# Learning what a nanobody needs to hold a DNA repair methyltransferase

The target is methylated-DNA--[protein]-cysteine S-methyltransferase, and the sequence shown may be one domain of it.

Target sequence: MQKRKKNLRMRTQGEFSKRRITSFEQKVYEAVKSIPRGETRTYKQIAQAIGRPNAFRAVGTALGKNPDLKKIPCHRVVRSDGKVGGYRFGEKRKRKLLLGEGAVPRED

Starting nanobody, numbered sequentially along the chain: QVQLQESGGGLVQAGGSLRLSCAASGSISRFYSYTWYRQAPGKQREWVATMFNNGPAFYASSVEGRFTLSRDNAKNTVYLQMNSLKPEDTAVYYCNLSQDDDEYWGQGTQVTVSS

Modelled complex:
Amino acid sequence: MQKRKKNLRMRTQGEFSKRRITSFEQKVYEAVKSIPRGETRTYKQIAQAIGRPNAFRAVGTALGKNPDLKKIPCHRVVRSDGKVGGYRFGEKRKRKLLLGEGAVPRED
Amino acid sequence: QVQLQESGGGLVQAGGSLRLSCAASGSISRFYSYTWYRQAPGKQREWVATMFNNGPAFYASSVEGRFTLSRDNAKNTVYLQMNSLKPEDTAVYYCNLSQDDDEYWGQGTQVTVSS
Repeated sequence: MQKRKKNLRMRTQGEFSKRRITSFEQKVYEAVKSIPRGETRTYKQIAQAIGRPNAFRAVGTALGKNPDLKKIPCHRVVRSDGKVGGYRFGEKRKRKLLLGEGAVPRED
Repeated sequence: QVQLQESGGGLVQAGGSLRLSCAASGSISRFYSYTWYRQAPGKQREWVATMFNNGPAFYASSVEGRFTLSRDNAKNTVYLQMNSLKPEDTAVYYCNLSQDDDEYWGQGTQVTVSS
């Protein structure tokens, strides 16, 4: 295990800015942060809302890189066919989160 | 059912300013997103700016720094302040409000920027 500068950066701000967020990713995360609890949006709806209507696969990729699962509720983004879609910790966990929020995902 | 009407367009010289209004027939406080699009003759509709309900506005690169999206929930109106206008901003501008599966469009207002 090699810890080059990790110990020095963990003390303050360095740990909280571990990677750079692109302009596209920032728009995606802000759109997702605005989804109310108990509601969902589709990947296509997110893409459309940020002016990139054809970029729904890229939306999925951005959500897979979600830097803060507590502040960015990416589990609220689902497929347009009603299926829950992918999630960092598995579709079963995503479905459980949605049900606990009162959202009714489509059964697979 | 919400009806939207854009106004505030017109003819303006390059470098000038216009403020577009999108007046709604009912409350706008419940929408997820508030968006402006534009369409020039013979071109596809182009995204201009979006504001999320509790978030900041985002802009197309072609208008960033010149256009400002805002809204007044008490007046049920969405605004687009357009400064430093260029001939390439000439288009019909459309207001779009979205929540869940509902999406509402206005009829559009013409903006013409002369050089």

Nothing here was measured in a laboratory: the structures are computed, and each effect is called from how a structure prediction model rates the interface.

1. The first trial makes the substitution Y32T in CDR1. In the starting design, the side chain of Tyr32 hydrogen-bonds to the backbone of the target's Ala31 and packs against the target's Ala31, Ser34, Ile35 and Arg41. Can a small threonine, which keeps a hydroxyl but has no ring, do the same work? The variant ranks far lower, so the starting design remains the incumbent. The model no longer places the nanobody with confidence, leaving no new contacts to read. The likely reason is the missing aromatic ring, which threonine is too small to replace.

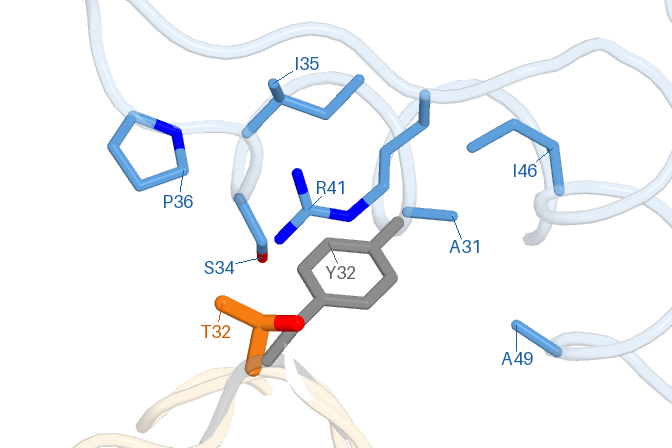
Y32T laid onto the earlier design's pose, with the old side chain in gray, the new one in orange and target residues including Ala31, Ser34, Ile35 and Arg41 in blue. Here and below, any dashes link polar atoms that lie close in one sampled model; the text goes by what most predictions agree on, which may be fewer bonds.

2. Next comes D101N in CDR3, where Asp101 only grazes the target's Gln45. What happens when an acid gives way to its neutral, similarly sized amide? The variant ranks higher and becomes the incumbent. Yet Asn101 makes no lasting contact with the target, so the contacts don't explain the gain. One inference is that shedding a negative charge helps, since neighboring Asp100 already lies near the target's Glu39.

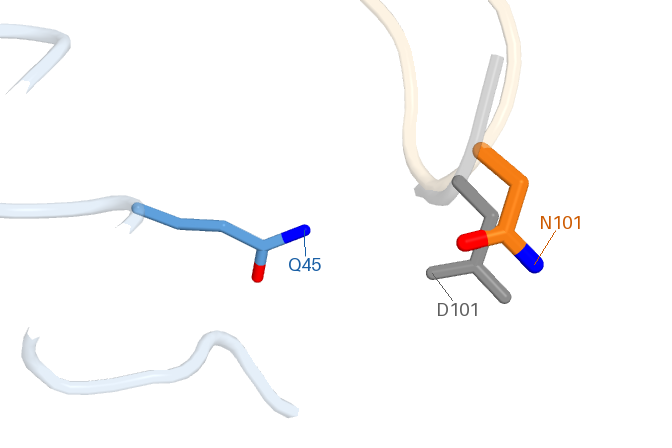
D101N in close-up, with the target's Gln45.

3. With Asn101 in place, the trial returns to CDR1 with Y32E. Tyr32 still hydrogen-bonds through its side chain to the backbone of the target's Ala31, and it packs on the target's Ser34, Ile35 and Arg41. Might a glutamate, with the target's Arg41 so near, be a fair exchange? It is predicted to be badly damaging, and the incumbent stays. No trustworthy placement of Glu32 emerges. As with threonine, the ring is gone, and a possible attraction to arginine apparently doesn't make up for it.

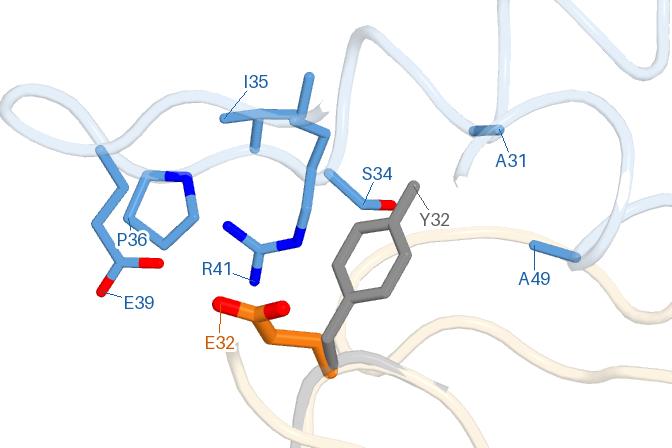
Y32E laid onto the earlier design's pose, with target residues including Ala31, Ser34, Ile35, Glu39 and Arg41.

4. Two CDR2 substitutions now arrive together, F52W and F58I. Phe52 packs on the target's Ala31, Ser34, Ala49 and Ile50, while Phe58 packs on the target's Lys27 and Glu30. Does a larger ring at 52, paired with a more compact aliphatic at 58, improve the fit? The pair ranks far lower and isn't kept. The model offers no reliable pose for either new side chain. Tryptophan may be too bulky for the space Phe52 fills, but this trial can't say which substitution does the harm.

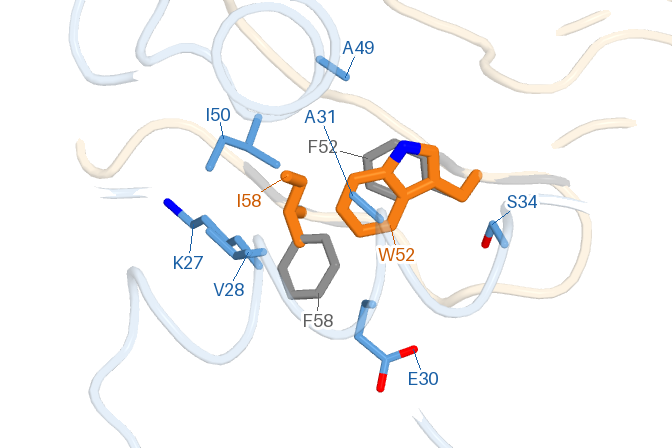
F52W and F58I laid onto the earlier design's pose, with target residues including Lys27, Glu30, Ala31, Ser34, Ala49 and Ile50.

5. F58I comes back, this time beside N54T, with Phe52 left alone. Asn54 makes only slight contact with the target's Ser34, and Phe58 still packs on the target's Lys27 and Glu30. How does this pairing fare? It ranks higher and becomes the incumbent. Thr54 hydrogen-bonds to the target's Ser34 through both its backbone and its side chain, and Ile58 reaches the target's Ile50 as well as Lys27 and Glu30. Nearby, Trp47 gains packing on the target's Lys27, and Phe52 trades the target's Ile50 for Glu30. Both new residues gain contacts that suit them, so the credit remains shared.

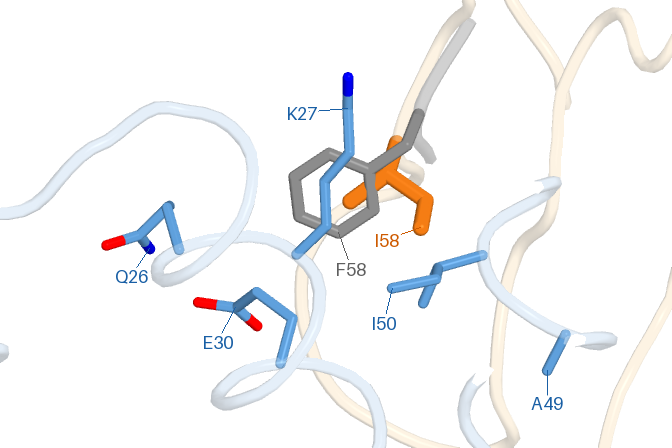
The F58I part of the trial, with target residues including Lys27, Glu30, Ala49 and Ile50.

6. Position 58 has now held phenylalanine and isoleucine. Would I58Y, which brings back a ring with a hydroxyl added, suit the place where Ile58 packs on the target's Lys27, Glu30 and Ile50? The substitution ranks far lower, and Ile58 stays. The predicted complex is too uncertain to show what Tyr58 touches. Phenylalanine was accepted here in the starting design, so a ring alone is not a convincing culprit; the added polar group may be.

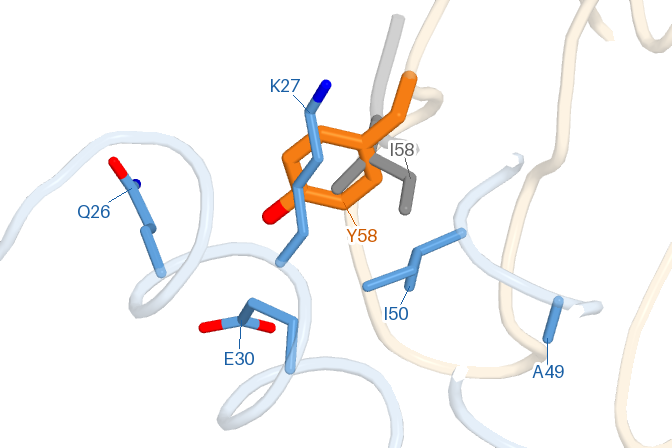
I58Y in close-up, with target residues including Lys27, Glu30, Ala49 and Ile50.

7. Gly55, also in CDR2, has no side chain to offer and lies at the edge of contact with the target's Glu30. Could G55K use that glutamate as a partner for a positive charge? The trial ranks far lower, and the incumbent is unchanged. Lys55 settles against the target's Lys33 instead, while Thr54 loses both hydrogen bonds to the target's Ser34 and Pro56 loses its packing on the target's Glu30. Two positive charges side by side probably repel each other.

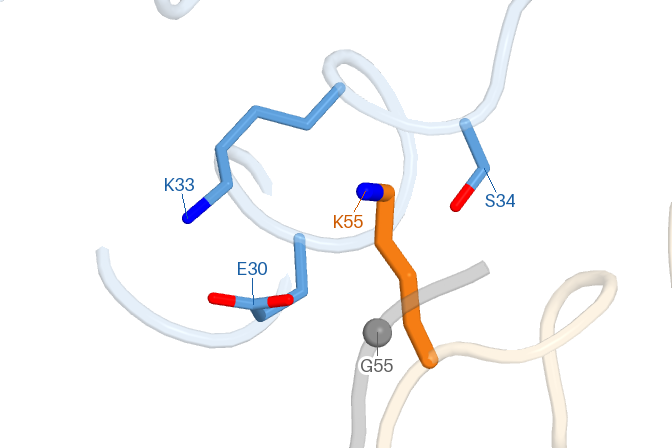
G55K in close-up, with the target's Glu30, Lys33 and Ser34.

8. How particular is the target about the shape of the aliphatic side chain at 58? I58L tests this with a residue of equal size but different branching, in place of an Ile58 that packs on the target's Lys27, Glu30 and Ile50. The change is predicted to be tolerated, with about the same ranking, so the incumbent is kept. Leu58 touches the same three target residues, though Thr54 loses its side-chain hydrogen bond to the target's Ser34. Similar size and greasiness probably explain the near tie.

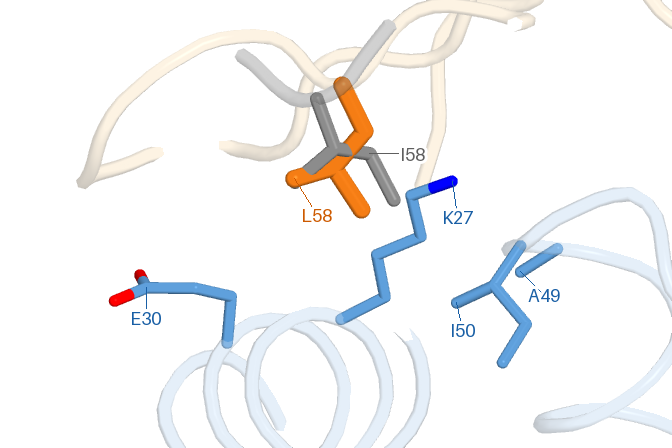
I58L in close-up, with the target's Lys27, Glu30, Ala49 and Ile50.

9. F52Y adds a single hydroxyl to the ring of Phe52, which packs on the target's Glu30, Ala31, Ser34 and Ala49. Is that a small enough change to pass, or even a chance for a new hydrogen bond? It is predicted to be severely damaging, and Phe52 remains. The model can't settle on a pose for the variant. The ring itself is retained, so the likely problem is the extra polar group in a snug, largely nonpolar spot.

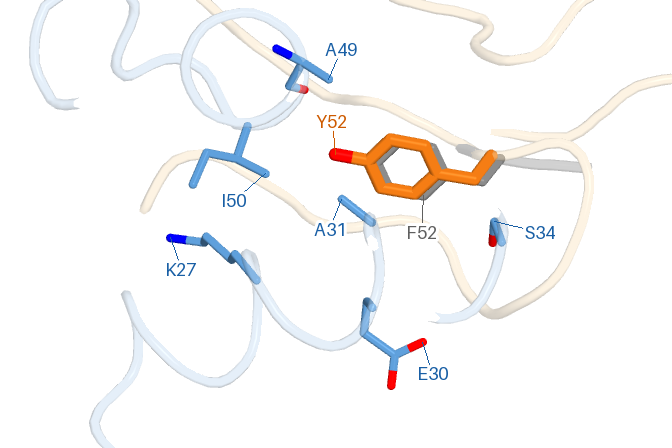
F52Y laid onto the earlier design's pose, with target residues including Glu30, Ala31, Ser34 and Ala49.

10. F52Q and D100K are made together. Phe52 packs on the target's Glu30, Ala31, Ser34 and Ala49, while in CDR3 the backbone of Asp100 hydrogen-bonds to the target's Gln45. Can a polar chain at 52 and a reversed charge at 100 hold the same surface? The pair ranks far lower and is dropped. Neither new residue has a dependable position. Gln52 lacks the ring, which may matter, but the charge reversal came with it and the two effects can't be separated.

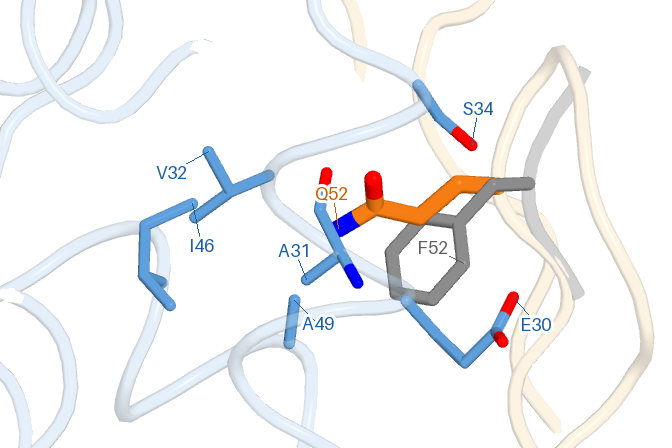
The F52Q part of the trial laid onto the earlier design's pose, with target residues including Glu30, Ala31, Ser34 and Ala49.

11. Another pair, I58T and D100G, trims side chains in both loops. Ile58 packs on the target's Lys27, Glu30 and Ile50, and the backbone of Asp100 hydrogen-bonds to the target's Gln45. Since glycine still has a backbone, is the loss bearable? Apparently not: the double variant ranks far lower, and the incumbent holds. Its contacts can't be read with any confidence. Thr58 is smaller and more polar than isoleucine, a plausible weakness, but Gly100 may share the blame.

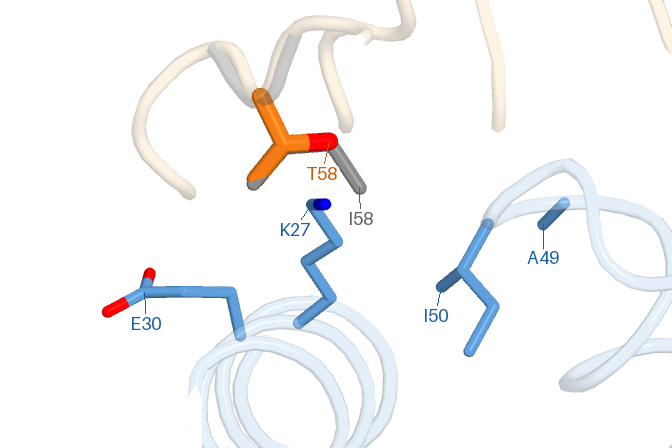
The I58T part of the trial laid onto the earlier design's pose, with the target's Lys27, Glu30, Ala49 and Ile50.

12. I58Q asks whether a hydrogen-bonding side chain can stand in for Ile58 and its packing on the target's Lys27, Glu30 and Ile50. What would that trade bring? The variant ranks lower, and isoleucine is retained. The side chain of Gln58 does hydrogen-bond to the backbone of the target's Lys27, but it packs on that residue alone. Trp47 also loses packing on the target's Lys27, and Phe52 and Pro56 lose theirs on the target's Glu30. One polar contact probably doesn't repay the lost nonpolar packing.

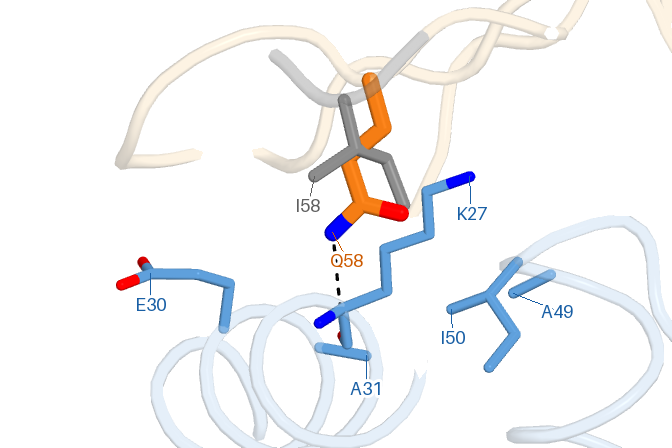
I58Q in close-up, with target residues including Lys27, Glu30, Ala49 and Ile50.

13. Pro56 in CDR2 packs on the target's Glu30 but has no side-chain group that can hydrogen-bond to it. Does P56S, giving up some bulk for a hydroxyl, make a better neighbor? It is predicted to be advantageous, and Ser56 joins the incumbent. The serine hydrogen-bonds to the target's Glu30. Thr54 now packs on the target's Ser34 but loses its backbone hydrogen bond there. A small polar residue beside a charged glutamate is the likely source of the gain.

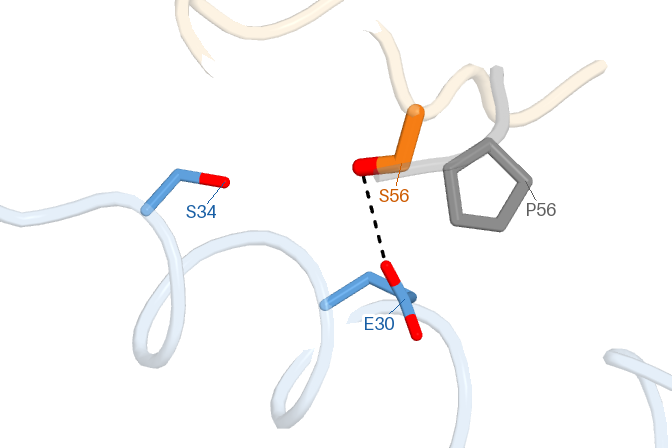
P56S in close-up, with the target's Glu30 and Ser34.

14. Does Ser56 change the verdict on I58Y? Ile58 packs, as before, on the target's Lys27, Glu30 and Ile50. Tyrosine again ranks far lower, and the incumbent stands. Once more the prediction is too unsure for contacts to be assigned. The new serine does not rescue it, and the tyrosine's polar hydroxyl remains a possible, unproven cause.

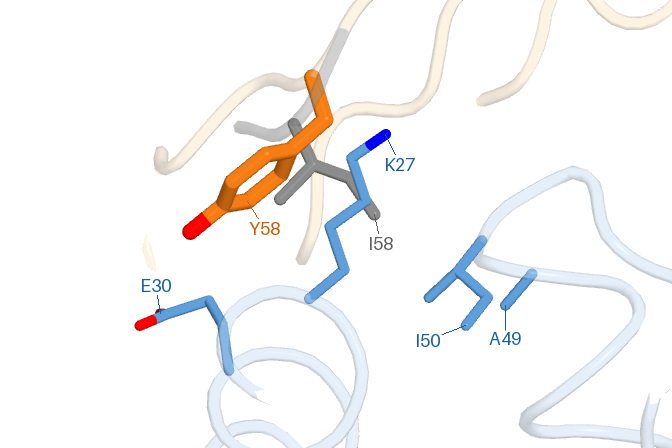
I58Y beside Ser56, with the target's Lys27, Glu30, Ala49 and Ile50.

15. Y32E is also tried again in the improved design. Tyr32 keeps its side-chain hydrogen bond to the backbone of the target's Ala31 and its packing on the target's Ser34, Ile35 and Arg41. Is glutamate any more welcome now? It ranks far lower, and Tyr32 stays. The model finds no convincing arrangement for the variant. The result repeats in a changed background, which fits a real need for the aromatic ring.

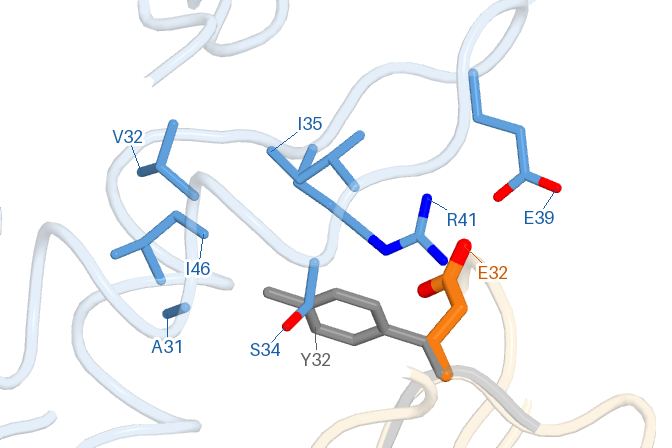
Y32E laid onto the earlier design's pose, with target residues including Ala31, Ser34, Ile35, Glu39 and Arg41.

16. F52R and N53Y alter neighbors in CDR2. Phe52 packs on the target's Glu30, Ala31, Ser34 and Ala49, and the side chain of Asn53 hydrogen-bonds to the backbone of the target's Ser34. Could an arginine near the target's Glu30 and a new ring next door do better? The pair is predicted to be strongly damaging and is not adopted. Neither side chain can be placed confidently. Arg52 puts a charge where a nonpolar ring sat, though N53Y may contribute as well.

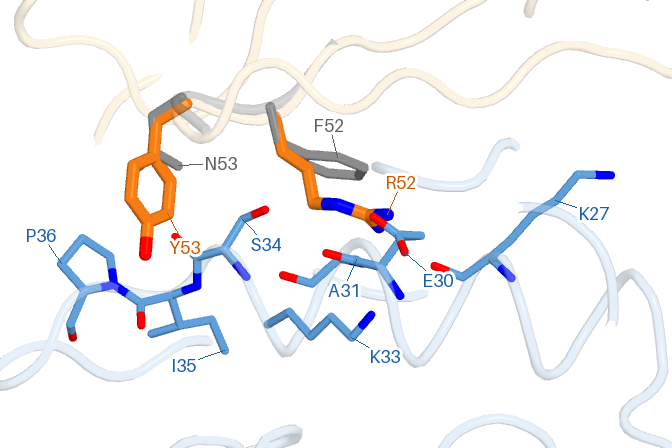
F52R and N53Y laid onto the earlier design's pose, with target residues including Lys27, Glu30, Ala31, Lys33 and Ser34.

17. Y32F removes only the hydroxyl of Tyr32, which hydrogen-bonds to the backbone of the target's Ala31, and leaves the ring. N101Y accompanies it, replacing an Asn101 that makes only marginal contact with the target's Gln45. Is the ring enough? The pair ranks lower, though not drastically so, and the incumbent stays. Phe32 still packs on the target's Ser34, Ile35 and Arg41 but loses the hydrogen bond; Tyr101 merely skims the target's Thr42, Gln45 and Arg106. The lost bond is a reasonable suspect, but N101Y is not cleared.

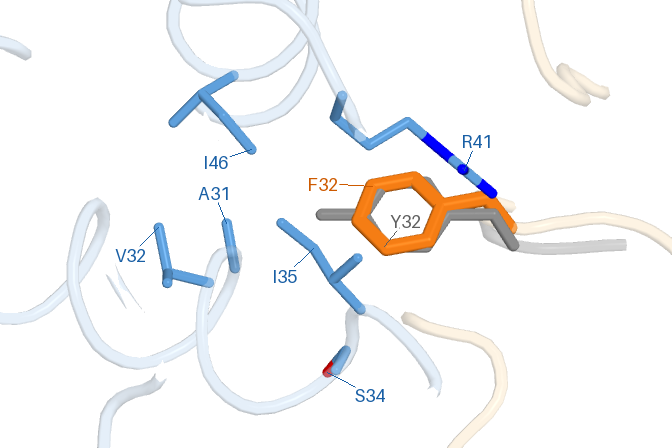
The Y32F part of the trial, with target residues including Ala31, Ser34, Ile35 and Arg41.

18. Tyr34 in CDR1 has no lasting contact with the target. Is it therefore free to change, as in Y34L? The substitution ranks lower, and Tyr34 is kept. Leu34 doesn't touch the target either, but two CDR3 contacts with the target's Arg41 vanish: the hydrogen bond from Gln99 and the salt bridge from Asp100. Tyr34 may help to support the binding loops from within the nanobody, an indirect role that the contacts only suggest.

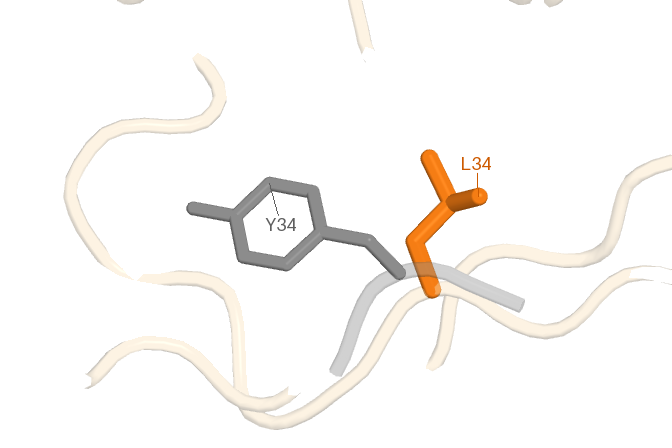
Y34L in close-up, with no target residue near enough to be drawn.

The best design is therefore the incumbent carrying D101N, N54T, F58I and P56S, and it ranks far higher than the starting nanobody.

Final nanobody: QVQLQESGGGLVQAGGSLRLSCAASGSISRFYSYTWYRQAPGKQREWVATMFNTGSAIYASSVEGRFTLSRDNAKNTVYLQMNSLKPEDTAVYYCNLSQDNDEYWGQGTQVTVSS

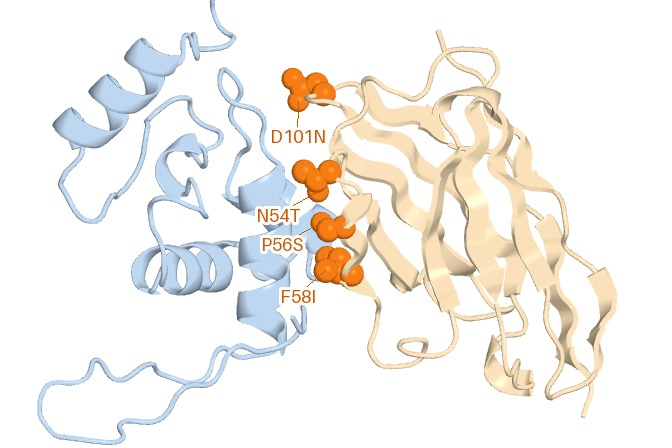
The whole final complex, with the target in pale blue, the nanobody in pale orange and the side chains that differ from the start as orange spheres.

What does this target want from a binder? The predictions favor an aromatic side chain at 32, and probably tyrosine, whose hydroxyl reaches the backbone of the target's Ala31; threonine and glutamate both fail there. At 52 they favor plain phenylalanine against the target's Glu30, Ala31, Ser34 and Ala49. Tyrosine fails there alone, and tryptophan, glutamine and arginine fail in company. Position 58 favors isoleucine or leucine over glutamine and tyrosine, with threonine doubtful because it was tried only in a pair.

Around these nonpolar anchors, small polar residues look useful: serine at 56 beside the target's Glu30 and, less certainly, threonine at 54 beside the target's Ser34. Lysine at 55, close to the target's Lys33, is best avoided. In CDR3, asparagine is favored over aspartate at 101. Keeping Asp100 near the target's Arg41 seems prudent, although its replacements were never tested alone. Tyr34 also deserves care: a residue that never touches the target can still matter to the predicted interface.